The binder, a nanobody, covers a patch of strands and loops on a bacterial FHA domain-containing protein, where hydrophobic side chains lie among arginines and acidic residues.

Target sequence: MWILRGIVDEEPVIIRLPPGAARTLGRGTNADFIVGDALMSRVHCRLTASERQLVIEDLQSTNGTFVNDVRLKLSTLDDGDRVRVGQVEFSVSHRS

Starting nanobody: QVQLVESGGGLVQAGGSLRLSCAASGRTFSRRNMGWFRQAPGKEREFVAAILWRSGNTYYADSVKGRFTISRDNAKNTVYLQMNSLKPEDTAVYYCAALEPNVLFSRNELDYDYWGQGTQVTVSS

Predicted complex (target, then binder):
């Protein structure tokens, strides 16, 4: 199980990605996970989880997808990584 | 544990209206995003509508937008689905679903933590 924890409008938010999950994140109604962030694209990025790997892919977002402050198009994520999409930062953890 | 019980289903003529209710019991209702899904015979369970706890914002499947309205009454631990202008294609078992506190809303049924047993809605032509 991969977990992303962030804060949106001073409230904690949790994204859960079990093995086999593929989910989009964005501010638009067609994203799987919806966050009302003005700097996030309508369909901003995709998260794909397996038992041992979490992958993030930027879907041609306007403002980019950042992993540990580095703008990336595609990256694996590890326990302890930070992901920034728009104004929202998530901490990544892996729970077996 | 959260228990969800749907009610308000039944038989209705095309063009008619029904209001579904989803009563939650057990743990508190607060901080939980809630949704309605439906499953027609021989089809996969599909997203219908969701309501966010914090903002009260609502989201709808394209097939029901403009006809269905989701709402919640936090004092009664109840979520409603007002269904207007019903069509035979709306015939399905309707399920209420809930997430654990602070879990972000999803349109994917596999992300939900609690499910009701469903209520049948049948729309005759």
């Amino acid at each position: 199980m991969w977990i992303l924890r962030g804060i949106v409008d001073e409230e904690p938010v949790i994204i859960r990605l079990p093995p086999g999950a593929a989910r989009t994140l964005g501010r638009g109604t067609n994203a799987d996970f919806i966050v009302g962030d003005a700097l996030m694209s309508r369909v901003h990025c995709r998260l794909t989880a397996s038992e041992r790997q979490l992958v993030i892919e930027d879907l041609q977002s306007t403002n980019g997808t950042f992993v540990n402050d580095v703008r990336l198009k595609l990256s694996t994520l590890d326990d302890g990584d930070r992901v920034r999409v728009g104004q929202v930062e998530f901490s990544v953890s892996h729970r077996s | 544990q959260v228990q969800l019980v749907e009610s308000g289903g039944g038989l209705v003529q095309a063009g008619g209206s029904l209001r579904l209710s989803c009563a939650a019991s057990g743990r508190t209702f607060s901080r939980r995003n809630m949704g309605w899904f439906r499953q027609a015979p021989g089809k996969e369970r599909e997203f219908v509508a969701a309501i966010l706890w914090r903002s009260g914002n609502t989201y709808y499947a394209d097939s029901v937008k403009g006809r269905f309205t989701i709402s919640r009454d936090n004092a009664k631990n109840t979520v409603y689905l007002q269904m207007n202008s019903l069509k035979p294609e709306d015939t399905a078992v309707y399920y209420c679903a809930a997430l654990e506190p602070n879990v972000l809303f999803s349109r994917n049924e596999l992300d939900y933590d609690y499910w009701g047993q469903g209520t049948q809605v049948t729309v005759s032509s």

Numbering is sequential along each chain, not by antibody convention. The binder's CDR3 loop makes most of the contacts: it hydrogen-bonds to the backbone of target I14 and D32, covers target I15, F33, I34 and V35, and forms salt bridges with target R16 and R23.

Every structure and every effect on binding here comes from computation, not experiment. Each variant is compared with the reference, the best design so far.

## Variant 1: position 100

E to D at position 100, in CDR3, ranks far worse. The glutamate only grazes target R16, yet shortening it by one carbon leaves no reliably placed complex. That faint contact does not explain the loss.

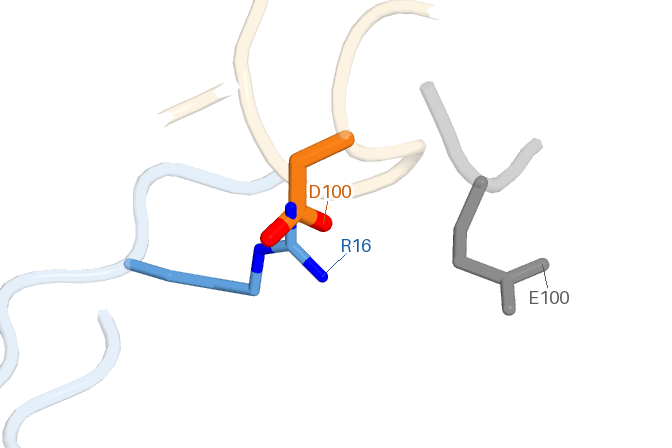
E to D at position 100, overlaid on the reference pose, with the old side chain gray, the new one orange and target R16 blue. Each close-up shows one of several predicted models, with close polar atoms joined by dashes; a bond that most other predictions lack is treated as absent in the text.

## Variant 2: position 103

V to G at position 103, in CDR3, is predicted to bind more weakly. Valine rests against target R16, whereas glycine just brushes target I14. Binder F105 gains a backbone hydrogen bond with target I34, but binder D111 loses its own to target R16. Glycine probably sacrifices packing and loosens the loop.

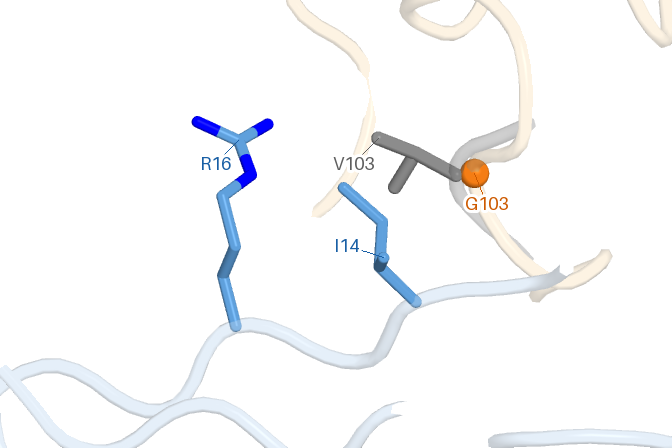
V to G at position 103, with target I14 and R16.

## Variant 3: position 111

With D to W at position 111, in CDR3, the design ranks far worse. The aspartate forms a salt bridge with target R23, touches target F33 and hydrogen-bonds through its backbone to target R16. Tryptophan yields no dependable pose, plausibly because it removes the charge and adds bulk.

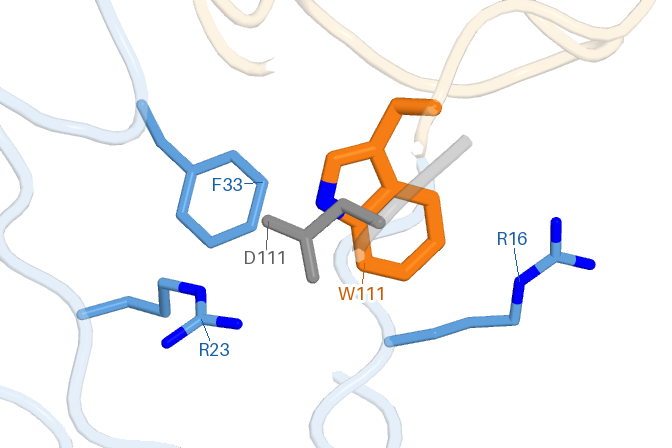
D to W at position 111, with target R16, R23 and F33.

## Variant 4: positions 102 and 104

Two CDR3 mutations, N to W at position 102 and L to K at position 104, together rank far worse. Both original residues pair with the backbone of target I14, and the leucine lies against target I15, F33 and V35. The variant's placement is uncertain. Burying lysine there is probably costly, but the tryptophan may also contribute.

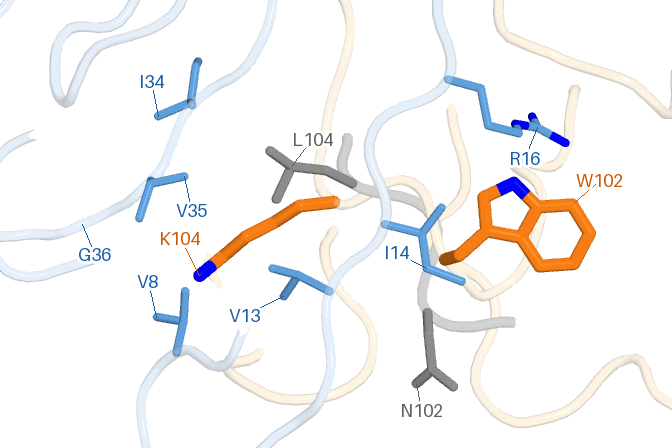
N to W at position 102 and L to K at position 104, on the reference pose, with target V8, V13, I14, R16, I34, V35 and G36.

## Variant 5: position 111

D to K at position 111 is predicted to bind far more weakly. A positive charge replaces the acidic partner of target R23, and no convincing complex emerges. Together with the tryptophan result, this suggests that the negative charge matters.

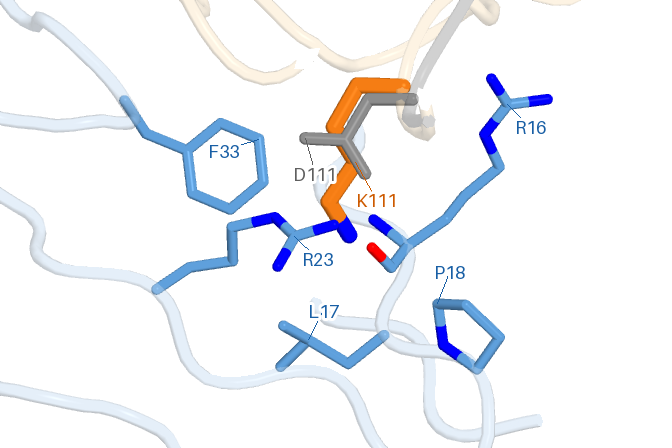
D to K at position 111, on the reference pose, with target R16, L17, P18, R23 and F33.

## Variant 6: position 106

S to V at position 106, in CDR3, ranks worse. Either residue contacts target F33, but with valine present, binder D111 no longer does. The branched side chain may crowd this part of the loop.

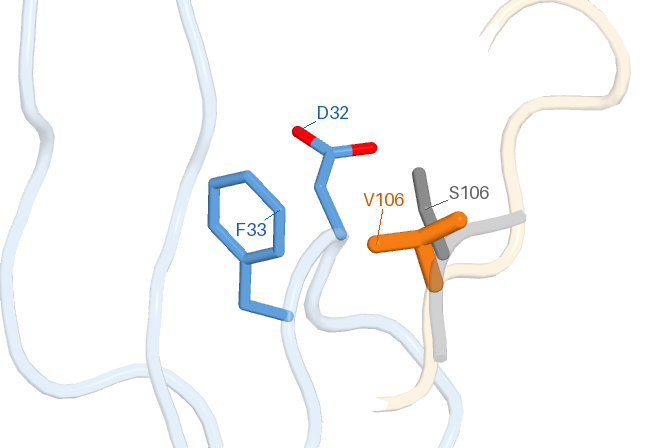
S to V at position 106, with target D32 and F33.

## Variant 7: positions 59 and 99

Combining Y to L at position 59, in CDR2, with L to K at position 99, in CDR3, ranks far worse. Binder Y59 leans on target I34, while binder L99 hardly reaches target R16. The variant cannot be placed with confidence, and neither mutation can be singled out.

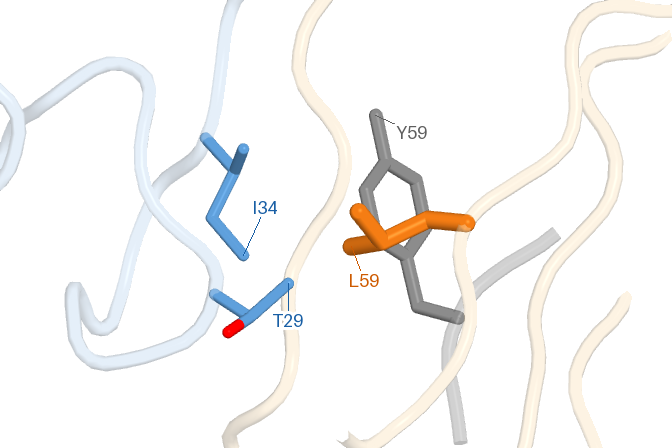
Y to L at position 59, with target T29 and I34.

## Variant 8: position 102

N to R at position 102 is predicted to bind more tightly and becomes the reference. Arginine keeps the backbone hydrogen bond with target I14 but loses asparagine's packing against target P12 and I14. The contacts leave the gain unexplained.

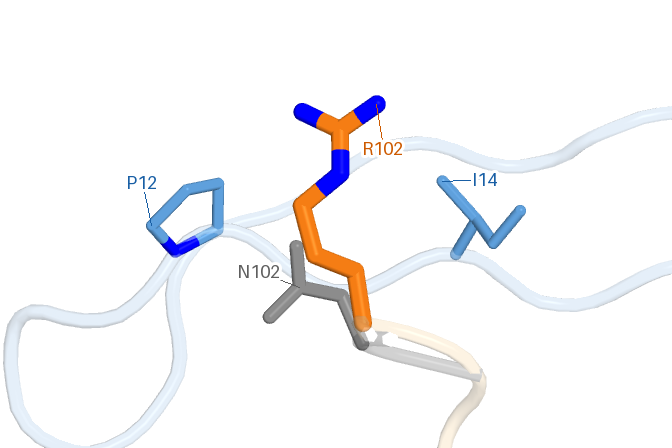
N to R at position 102, with target P12 and I14.

## Variant 9: position 110

L to V at position 110, in CDR3, ranks better and is carried forward with binder R102. Both side chains merely skim target R23, so the effect seems indirect. In CDR2, the backbones of R54 and S55 gain hydrogen bonds to target E11, and binder Y59 gains one to target D9. These may outweigh the packing that binder L104, N108 and D111 lose with target V35, D32 and R23, respectively.

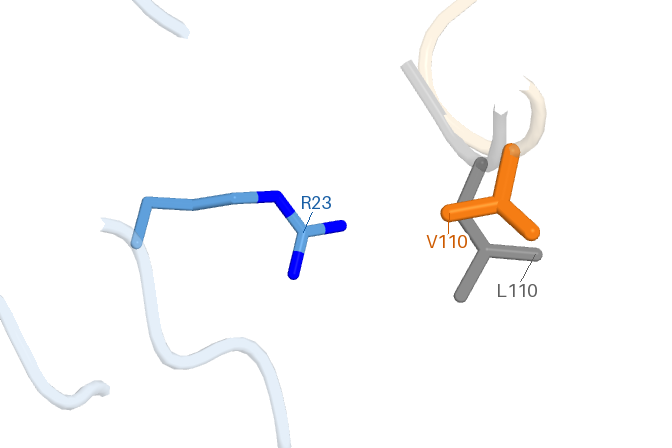
L to V at position 110, with target R23.

## Variant 10: position 105

F to L at position 105, in CDR3, ranks about level, so the reference stands. Leucine keeps the packing against target I34 and adds a backbone hydrogen bond with it. Binder R54 gains a salt bridge with target E11, and binder Y59 and R102 settle against target T29 and P12, respectively. The CDR2 hydrogen bonds from variant 9 disappear, apparently cancelling these gains.

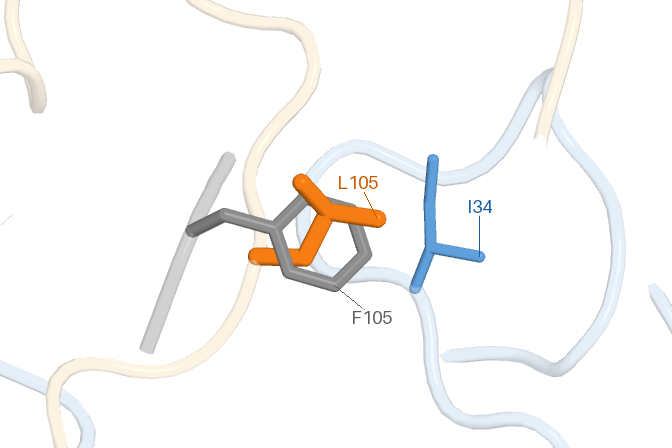
F to L at position 105, with target I34.

## Variant 11: position 104

L to I at position 104 ranks far worse. The reference leucine nestles among target V8, V13, I15 and F33 while pairing with the backbone of target I14. Isoleucine gives no trustworthy pose. It is similarly hydrophobic but branches nearer the backbone, which may fit poorly in the loop as it stands.

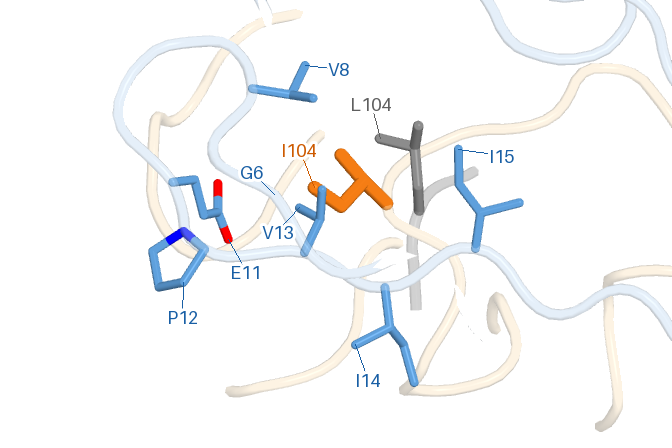
L to I at position 104, on the reference pose, with target G6, V8, E11, P12, V13, I14 and I15.

## Variant 12: position 103

With V to E at position 103, the nanobody is predicted to bind far more weakly. The reference valine sits against target I14 and R16. Glutamate could in principle pair with that arginine, but no reliable complex results, suggesting that nonpolar packing matters more here.

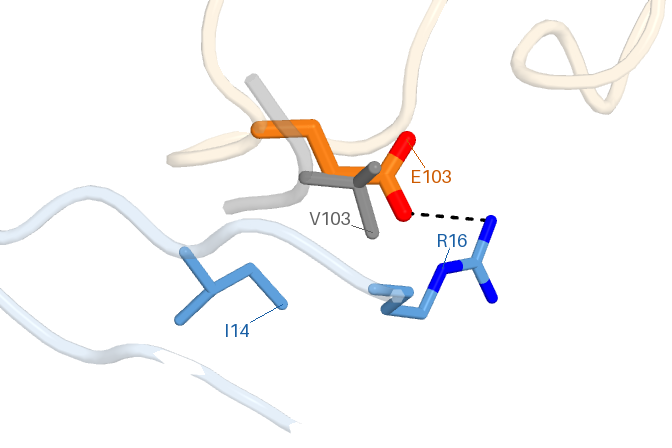
V to E at position 103, with target I14 and R16.

## Variant 13: position 103

V to Y at position 103 ranks far worse. Valine's fit against target I14 and R16 gives way to an uncertain pose. Since glycine, glutamate and tyrosine all lose, the site seems to favor a compact nonpolar side chain.

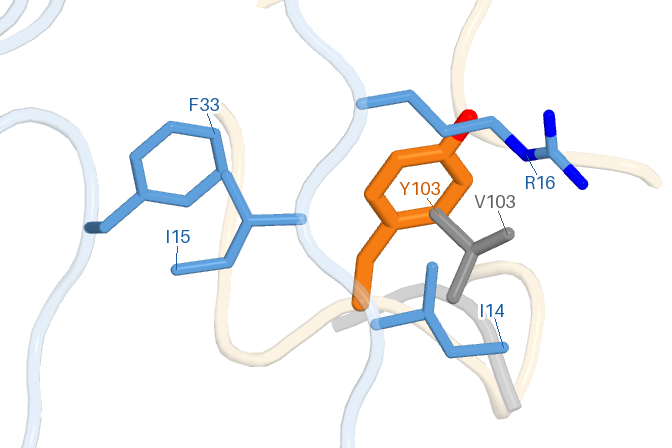
V to Y at position 103, with target I14, I15, R16 and F33.

## Variant 14: positions 33 and 105

N to R at position 33, in CDR1, plus F to H at position 105 ranks far worse. Binder N33 scarcely meets target E11, while binder F105 covers target I34. The variant has no well-defined placement. Polar histidine may suit that isoleucine poorly, but its effect cannot be separated from the arginine's.

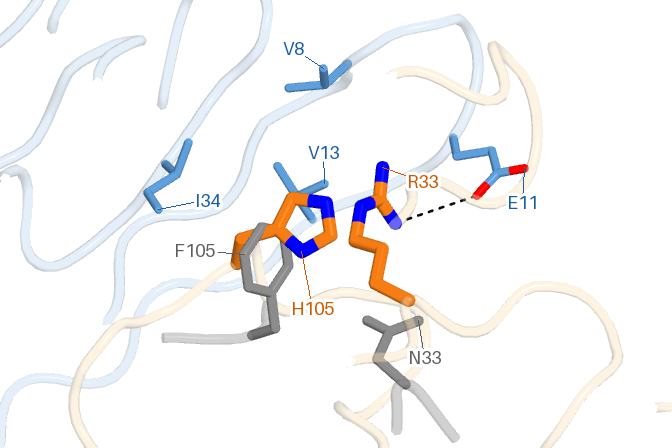
N to R at position 33 and F to H at position 105, with target V8, E11, V13 and I34.

## Variant 15: position 113

D to N at position 113, in CDR3, is predicted to bind far more weakly. Aspartate forms a salt bridge with target R16, and asparagine leaves the pose in doubt. Because the two are nearly the same size, the lost charge is the likely cause.

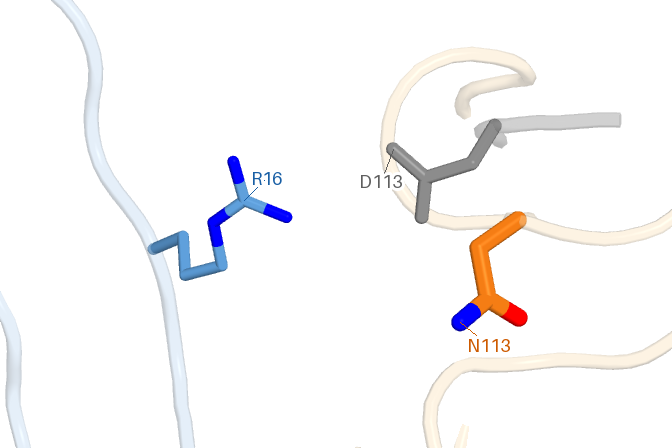
D to N at position 113, with target R16.

## Variant 16: positions 104 and 105

Together, L to I at position 104 and F to L at position 105 rank better, and both are kept. Binder I104 trades contact with target V8 for V35, retaining target V13, I15, F33 and the backbone bond to I14. Binder L105 adds its backbone bond with target I34, and contacts elsewhere shift as in variant 10.

Separately, the first mutation ranks far worse and the second is neutral, so the gain belongs to the pair. Perhaps the smaller neighbor lets the loop accommodate isoleucine.

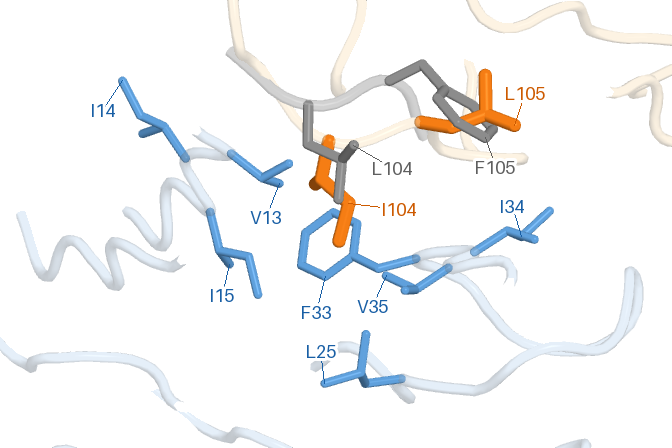
L to I at position 104 and F to L at position 105, with target V13, I14, I15, L25, F33, I34 and V35.

## What the target favors

Variant 16 is the best design overall. With the new binder residues R102, I104, L105 and V110, it ranks far better than the start and has a confidently predicted interface.

Final nanobody: QVQLVESGGGLVQAGGSLRLSCAASGRTFSRRNMGWFRQAPGKEREFVAAILWRSGNTYYADSVKGRFTISRDNAKNTVYLQMNSLKPEDTAVYYCAALEPRVILSRNEVDYDYWGQGTQVTVSS

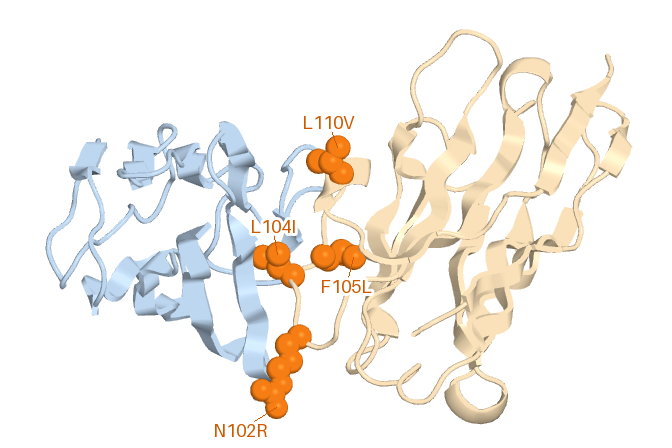
The final complex, with the target pale blue, the binder pale orange and side chains that differ from the start as orange spheres.

The predictions favor a CDR3 whose backbone pairs with target I14, D32 and I34 while its side chains cover the hydrophobic patch. On the binder, that means compact valine at 103, hydrophobic residues chosen as a pair at 104 and 105, and small, polar serine at 106. Aspartates at 111 and 113 complement target R23 and R16. Arginine at binder position 102 and valine at 110 help for less evident reasons, and in the final model binder R31 and R54 form salt bridges with target E11.

The predictions disfavor removing either aspartate's charge, shortening binder E100, placing glycine, glutamate or tyrosine at 103, using valine at 106, and introducing isoleucine at 104 while phenylalanine remains at 105.